# Mutating a minibinder against an antibiotic biosynthesis monooxygenase

The target is an antibiotic biosynthesis monooxygenase from Pseudomonadota.

Target sequence: MYGVMGKMKAQPGKRADLVAILLDATADMPGCRSYIVAEDLNDADAIWITEVWDDEASHKASLTLPDVKAAITKARPLIAGFESQTITRVLGGTGL

Starting binder: SKEIKEELKELIKKMVKILEKNRLYTIAEWMESMVEDDFDEDVSEEKLKQFFKSIAKLLPEEDRKEFEELFRKFMEVWRKLQ

The predicted pose of the binder on its target:
Amino acid sequence: MYGVMGKMKAQPGKRADLVAILLDATADMPGCRSYIVAEDLNDADAIWITEVWDDEASHKASLTLPDVKAAITKARPLIAGFESQTITRVLGGTGL
Amino acid sequence: SKEIKEELKELIKKMVKILEKNRLYTIAEWMESMVEDDFDEDVSEEKLKQFFKSIAKLLPEEDRKEFEELFRKFMEVWRKLQ
Repeated sequence: MYGVMGKMKAQPGKRADLVAILLDATADMPGCRSYIVAEDLNDADAIWITEVWDDEASHKASLTLPDVKAAITKARPLIAGFESQTITRVLGGTGL
Repeated sequence: SKEIKEELKELIKKMVKILEKNRLYTIAEWMESMVEDDFDEDVSEEKLKQFFKSIAKLLPEEDRKEFEELFRKFMEVWRKLQ
């Protein structure tokens, strides 16, 4: 399985709007096993995203979905930056 | 002008290739959305620099140097659009 995990910062006061866009757009993506959006409890502007996919190809294909493309365009001005992004080989886990 | 926007588009495409080489596909799509917007977003220079700098830090050293050079050129050209 293919994993993507990272932390990003929203523009000040925009974290909730960014979270709503991400959760709405990612509700039904072929080959997605898990898509978790979490707010950082110590940094009011930070969110964490943890993703698990069947493979690299299904992750890449998700970015061509119309709802995902629309969400990326809408979310872009709400993002201040990226603090990390790590690509992994997922070996398993509870809930997968 | 149209010529300035075409130069910006080419710089974005080069930066996107570096991101895709490093499997940063989602970030590459976020960056490419600027091209789809035809650079019509009203964004401060400071916010745009913050955005590019945050992405550069995710890259290994050789690719980061190349990305930072493209970002420097992008900011120079982008100022002409303002």

Every structure and every change in binding described here is predicted by computation, not measured.

## Step 1: Arg23Trp/Tyr25Ala

Binder Arg23, in a loop, forms a salt bridge with target Glu56 and touches Ile87. Binder Tyr25, in helix 2, hydrogen-bonds to the same glutamate and lies against target His59 and Lys60.

The mutant is predicted to bind much worse, so the starting design remains the parent for the next step. Trp23 still touches Glu56, but Ala25 only grazes target Leu63. Losing both polar links to Glu56, along with the tyrosine's broad surface, probably explains the drop.

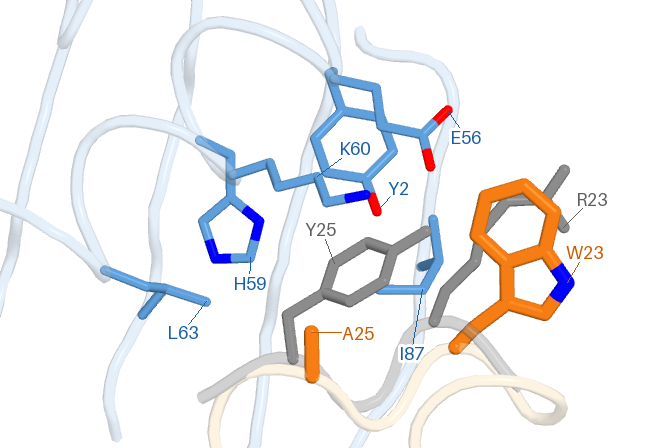
Arg23Trp/Tyr25Ala near target Glu56, His59 and Lys60, with old side chains gray, new ones orange and target residues blue. Here and below, any dashes link polar atoms that lie close in one sampled model; the text follows the consensus of the predictions, so the two can differ.

## Step 2: Ile27Leu/Trp30Met

On binder helix 2, Ile27 touches target Phe82 and Gln85, while Trp30 covers target Ile72, Ile79 and Phe82.

This pair is predicted to bind better and becomes the parent. Leu27 keeps only Phe82, while Met30 retains the tryptophan's partners and adds target Arg76. A flexible side chain may fit this hydrophobic patch better than a rigid indole, though either mutation could be responsible.

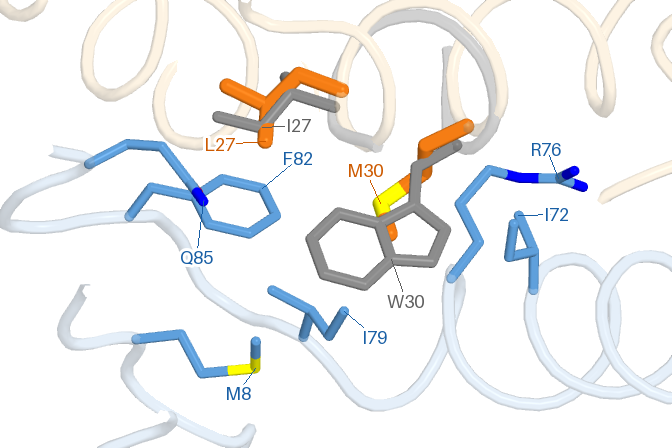
Ile27Leu/Trp30Met beside target Ile72, Arg76, Ile79 and Phe82.

## Step 3: Glu29Met/Glu41Leu

Binder Glu29 pairs with target Lys69 and touches Ile72. In a binder loop, Glu41 pairs with target Arg76 and touches Pro77.

Predicted binding is about the same, and the parent stays. Met29 rests on target Leu63 and Ile72, Leu41 hardly reaches the target, and binder Val43 picks up Pro77. New packing may offset the lost salt bridges.

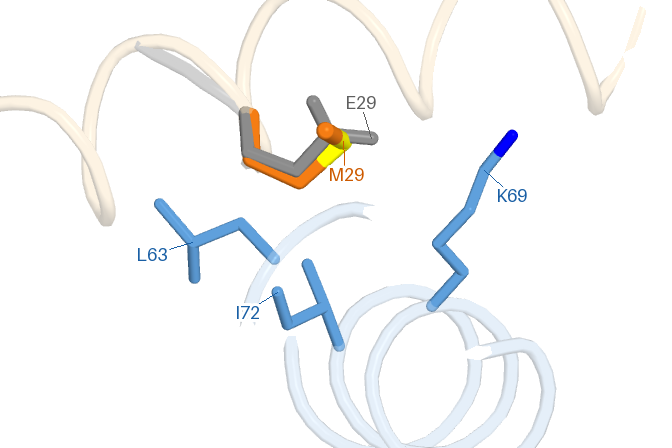
Glu29Met with target Leu63, Lys69 and Ile72.

## Step 4: Ser33Asp/Glu41Ile

Both binder residues hold target Arg76, Ser33 by hydrogen bonding from helix 2 and Glu41 through its charge.

The variant is predicted to bind about as well as the parent and is not kept. Asp33 forms a salt bridge with Arg76 and hydrogen-bonds to target Thr73, while Ile41 only brushes Arg76. One carboxylate plausibly stands in for the other.

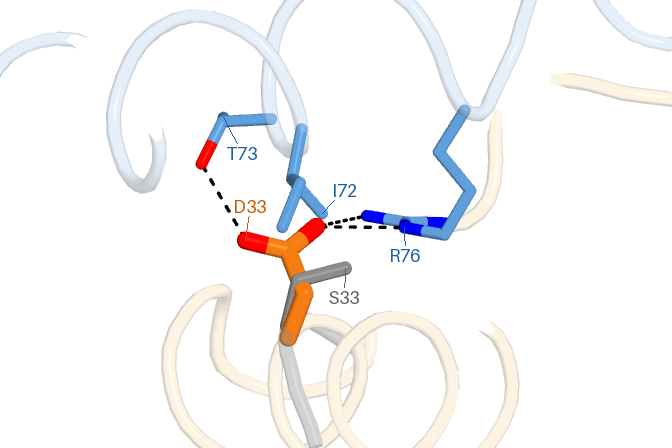
Ser33Asp with target Ile72, Thr73 and Arg76.

## Step 5: Arg23Glu/Glu36Thr

Binder Arg23 and Glu36 form salt bridges with target Glu56 and Lys69, respectively.

Here the prediction is for worse binding. Glu23 puts a negative charge beside Glu56, and Thr36 finds no lasting partner. Repulsion and the missing salt bridges probably both contribute.

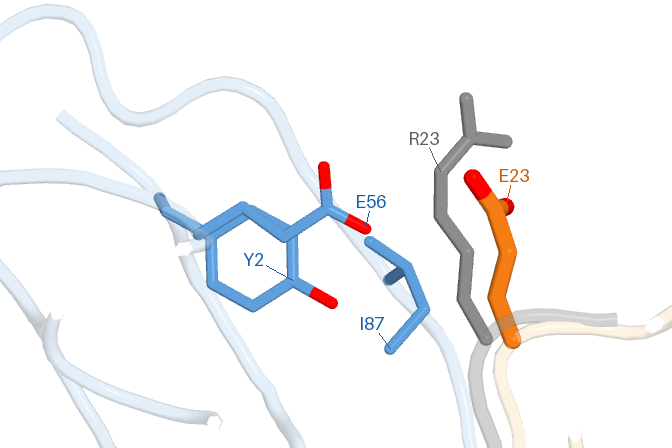
Arg23Glu near target Tyr2, Glu56 and Ile87.

## Step 6: Glu36Tyr/Ser54Ile

Binder Glu36 pairs with target Lys69. Ser54, on binder helix 3, sits against the target strand at Gly81 and Phe82 and hydrogen-bonds to the Phe82 backbone.

The result is predicted to bind much worse. Tyr36 hydrogen-bonds to Lys69, but Ile54 loses the backbone bond, and binder Phe51 comes off Phe82. A branched side chain may hold helix 3 away from the strand.

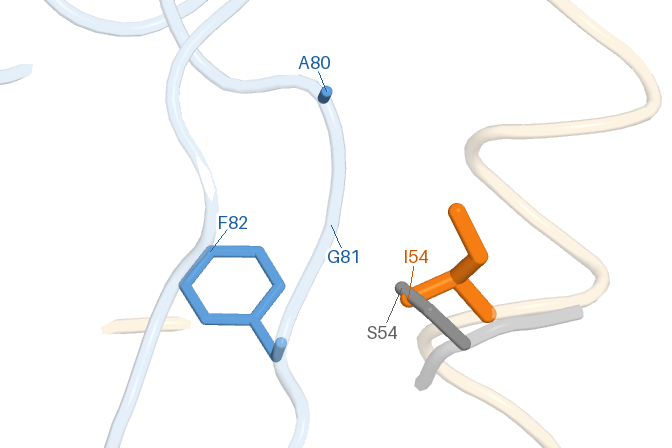
Ser54Ile against target Ala80, Gly81 and Phe82.

## Step 7: Glu41Val/Ser54Thr

In the parent, Glu41 pairs with target Arg76, and Ser54 bonds to the backbone of target Phe82.

Predicted binding gets worse. Val41 scarcely reaches Arg76, whereas Thr54 keeps the serine's contacts. Since steps 3 and 4 tolerate losing Glu41, threonine's extra methyl is a suspect, although the contacts show no fault there.

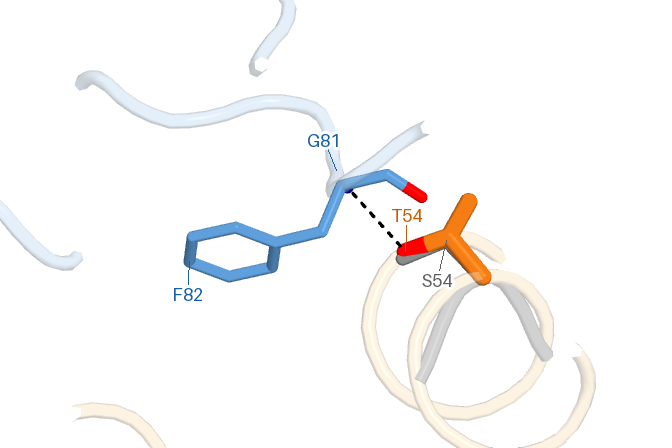
Ser54Thr against target Gly81 and Phe82.

## Step 8: Met30Leu/Glu41Asp

Binder Met30 lies among target Ile72, Arg76, Ile79 and Phe82, and binder Glu41 meets target Arg76 and Pro77.

Essentially no change in binding is predicted, so the parent stands. Leu30 covers the same patch, and Asp41 keeps the salt bridge while letting go of Pro77. Both mutations seem to preserve the relevant chemistry.

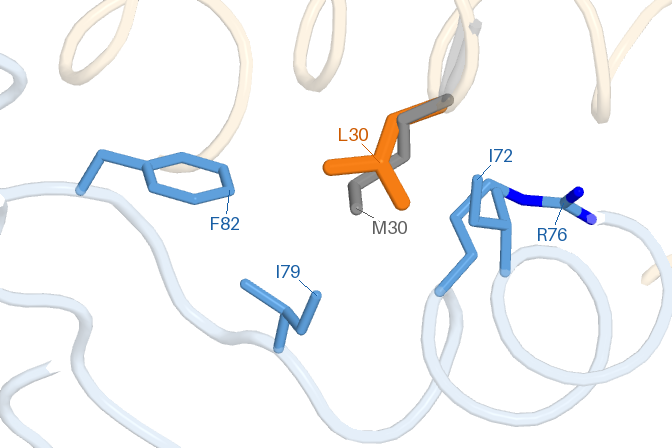
Met30Leu among target Ile72, Arg76, Ile79 and Phe82.

## Step 9: Glu41Asp/Ser54His

The parent's Glu41 contacts target Arg76 and Pro77, while its Ser54 nestles against target Gly81 and Phe82.

This combination is predicted to bind worse. Asp41 behaves as in step 8, and His54 keeps the backbone hydrogen bond but no longer packs against Phe82. The ring is probably too bulky for this spot.

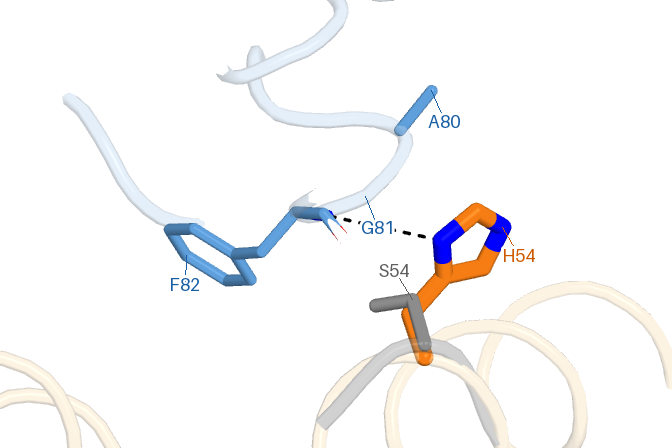
Ser54His beside target Ala80, Gly81 and Phe82.

## Step 10: Glu29Leu/Phe51Asn

Binder Glu29 pairs with target Lys69, and Phe51, on binder helix 3, leans on target Ile79 and Phe82.

Worse binding is predicted. Leu29 touches target Leu63, Lys69 and Ile72, Asn51 hydrogen-bonds to the Ile79 backbone, and binder Glu36 also loses its salt bridge to Lys69. The new hydrogen bond is likely poor compensation for aromatic packing and charge pairing.

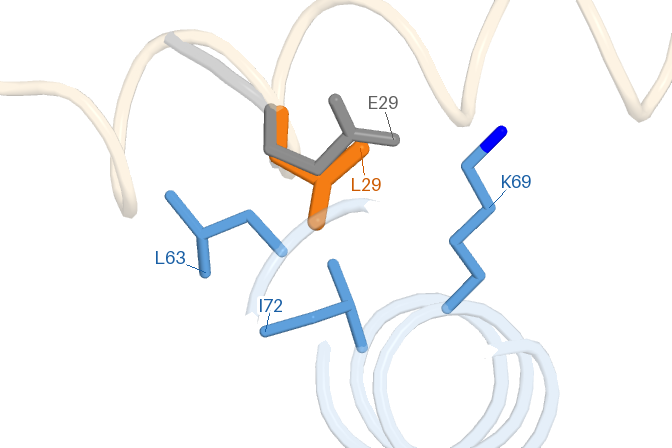
Glu29Leu with target Leu63, Lys69 and Ile72.

## Step 11: Met30Leu/Glu41Leu

Binder Met30 occupies the patch around target Ile79 and Phe82, and binder Glu41 pairs with target Arg76.

Together the leucines are predicted to bind better, and this design becomes the parent. Leu30 keeps the methionine's partners, Leu41 only skims target Arg76 and Pro77, and binder Glu29 loses its salt bridge. These contacts do not explain the gain. The design differs from step 8 only at position 41, so leucine appears preferable to aspartate there, at least alongside Leu30.

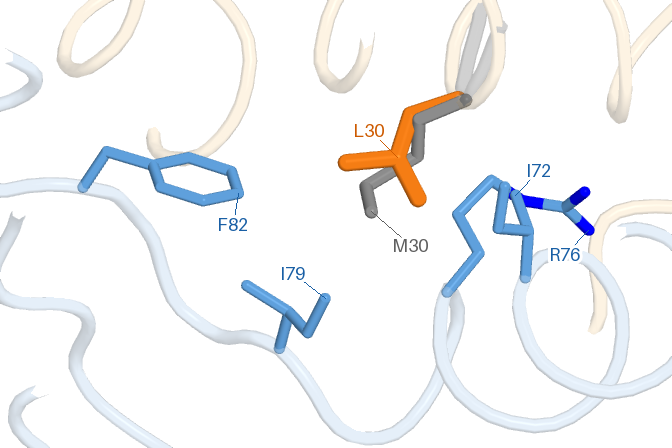
Met30Leu facing target Ile72, Arg76, Ile79 and Phe82.

## Step 12: Glu29Met/Asp37Gln

Binder Glu29 now touches just target Leu63, while Asp37, farther along helix 2, forms a salt bridge with target Arg76.

Predicted binding holds about level, and neither mutation is kept. Met29 adds target Lys69 and Ile72, and Gln37 hydrogen-bonds to Arg76 and touches target Thr73. Extra packing may balance the lost charge pair.

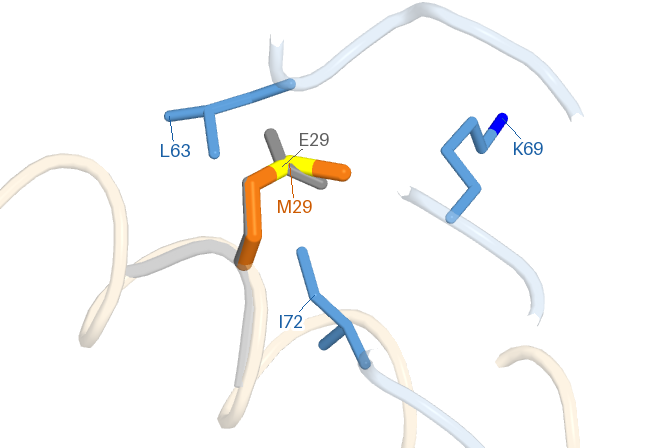
Glu29Met beside target Leu63, Lys69 and Ile72.

## Step 13: Ile55Leu/Leu58Phe

From binder helix 3, Ile55 touches target Phe82 and Leu58 touches target Ser84.

The mutant is predicted to bind far worse. Leu55 keeps Phe82, and Phe58 spreads along the target strand from Phe82 to Gln85, so lost contacts are not the explanation. The new shapes might strain the helix's fit against the strand or the binder's own core.

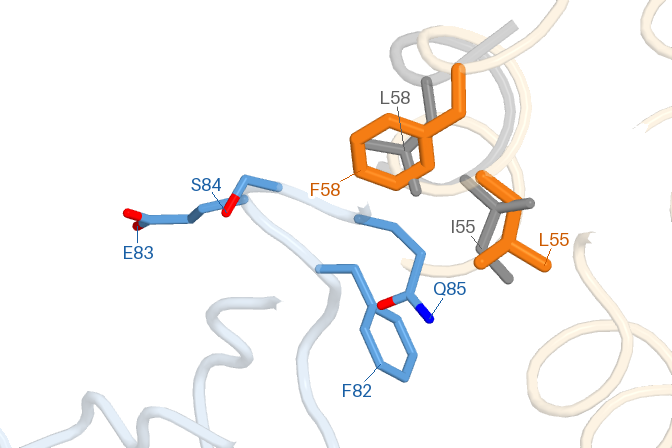
Ile55Leu/Leu58Phe along target Phe82, Glu83, Ser84 and Gln85.

## Step 14: Leu27Glu/Asp40Trp

Binder Leu27 rests on target Phe82, and Asp40, in a binder loop, is only just within reach of target Arg76.

Binding is predicted to be worse. Glu27 stays on Phe82 and hydrogen-bonds to target Gln85, Trp40 makes no stable contact, and binder Phe51 loses target Ile79 and Phe82. A carboxylate beside this hydrophobic patch is probably costly to strip of water.

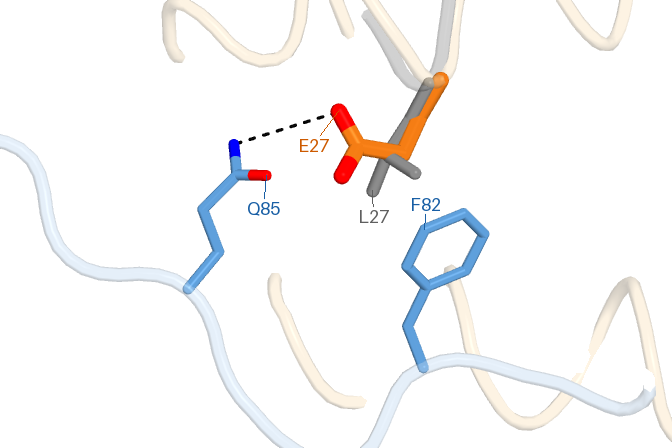
Leu27Glu near target Phe82 and Gln85.

## Step 15: Ser54Tyr/Leu58Asn

Both binder residues face the target strand, Ser54 at Gly81 and Phe82, and Leu58 at Ser84.

This pair is predicted to bind much worse. Tyr54 stretches from target Ala80 to Glu83 without the serine's hydrogen bond. Asn58 bonds to the strand's backbone, but binder Phe51 and Ile55 both leave Phe82, suggesting that the tyrosine wedges the surfaces apart.

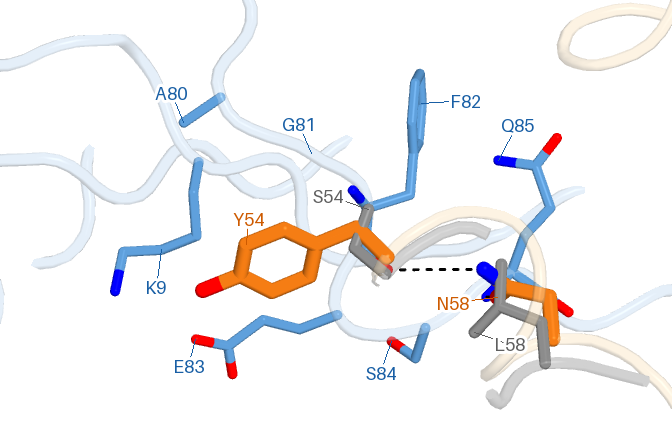
Ser54Tyr/Leu58Asn along target Ala80 through Gln85.

## Step 16: Ser33Leu/Phe51Met

Binder Ser33 hydrogen-bonds to target Arg76 through both side chain and backbone, and binder Phe51 covers target Ile79 and Phe82.

The variant comes out worse in predicted binding. Met51 keeps the ring's partners, but Leu33 contacts target Lys69 and Ile72 instead of Arg76. Binder Leu30 and Met34 also lose that arginine, so a loosened hold around it may be the cause.

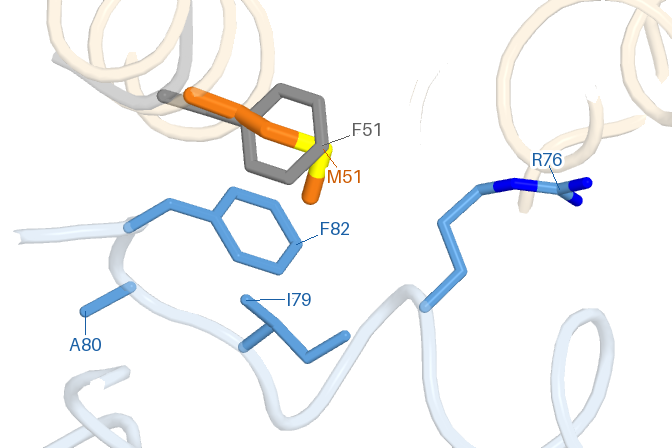
Phe51Met near target Arg76, Ile79 and Phe82.

## Step 17: Glu29Lys/Leu30Ile

Binder Glu29 touches target Leu63, and its neighbor Leu30 contacts target Ile72, Arg76, Ile79 and Phe82.

With these mutations the design is predicted to bind worse. Lys29 keeps Leu63, but Ile30 misses Ile79, and binder Asp37 loses its salt bridge to Arg76. Isoleucine's branching may fit the patch less well, and lysine may be unwelcome near target Lys69.

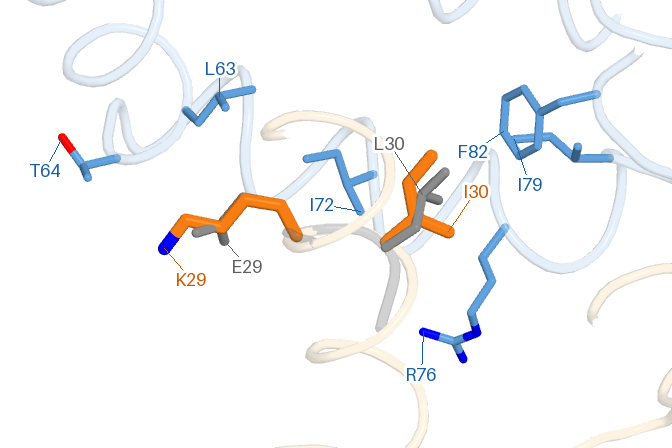
Glu29Lys/Leu30Ile with target Leu63, Ile72, Arg76, Ile79 and Phe82.

## Step 18: Leu24Val/Thr26Ile

Binder Leu24 lies against target Gln85, while binder Thr26 lightly touches target His59, Leu63 and Gln85.

Much worse binding is predicted. Val24 almost loses Gln85, and Ile26 reaches target Ile72. Such modest shifts hardly account for the size of the drop, though the entry to helix 2 may be sensitive to shape.

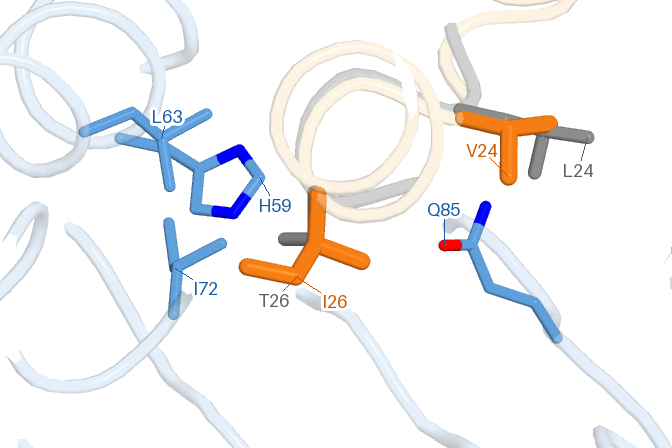
Leu24Val/Thr26Ile near target His59, Leu63, Ile72 and Gln85.

## Step 19: Asp37Lys/Ser54Asn

Binder Asp37 pairs with target Arg76, and binder Ser54 bonds to the backbone of target Phe82.

The mutant is predicted to bind far worse than the parent. Lys37 touches target Thr73 and forms no salt bridge, Asn54 bonds to the backbone of target Ala80 instead, and binder Phe51 and Ile55 lose Phe82. Charge reversal near Arg76 and a disturbed helix 3 probably compound each other.

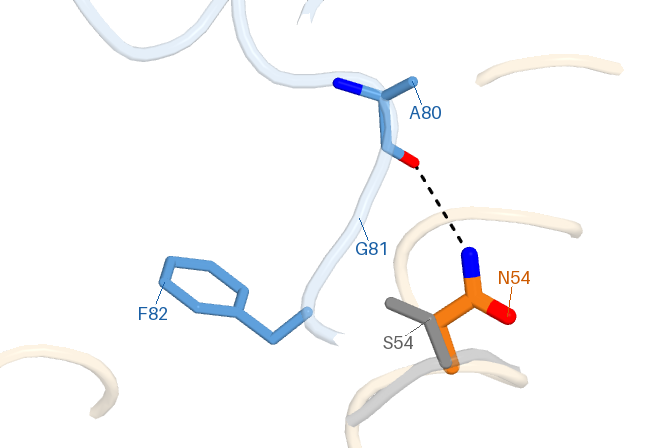
Ser54Asn beside target Ala80, Gly81 and Phe82.

## What this target wants from a binder

The best design comes from step 11. It carries Ile27Leu/Trp30Leu/Glu41Leu, is predicted to bind better than the start, and has a confidently modelled interface.

Final binder: SKEIKEELKELIKKMVKILEKNRLYTLAELMESMVEDDFDLDVSEEKLKQFFKSIAKLLPEEDRKEFEELFRKFMEVWRKLQ

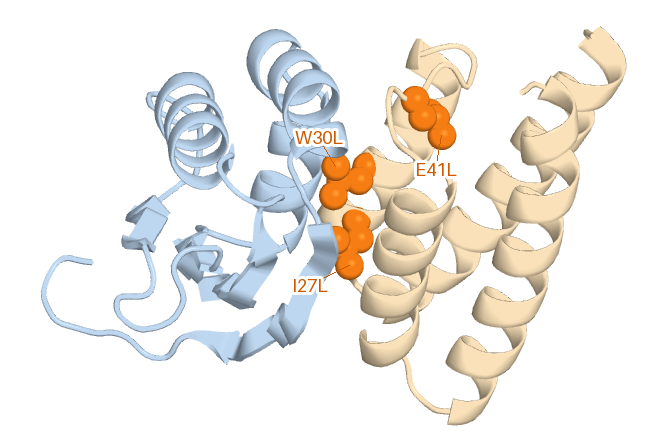
The final complex, with the target pale blue, the binder pale orange and side chains that differ from the start as orange spheres.

The predictions favor hydrophobic cover for target Ile72, Ile79 and Phe82, supplied by binder Leu27, Leu30, Phe51 and Ile55. Along the target strand they favor Leu58 and the small, hydrogen-bonding Ser54. Every larger residue tried at binder position 54 accompanies worse predicted binding, though always with a second mutation.

Around that center, the favored design keeps binder Arg23 and Tyr25 on target Glu56, binder Leu24 on target Gln85, binder Glu36 on target Lys69, and binder Ser33 and Asp37 on target Arg76. Binder positions 29 and 41 appear not to need their salt bridges, and leucine serves well at 41.

The predictions argue against like charges near target Glu56 or Arg76, polar residues at binder positions 27 and 51, and added bulk facing the strand, even when that bulk touches more of the target.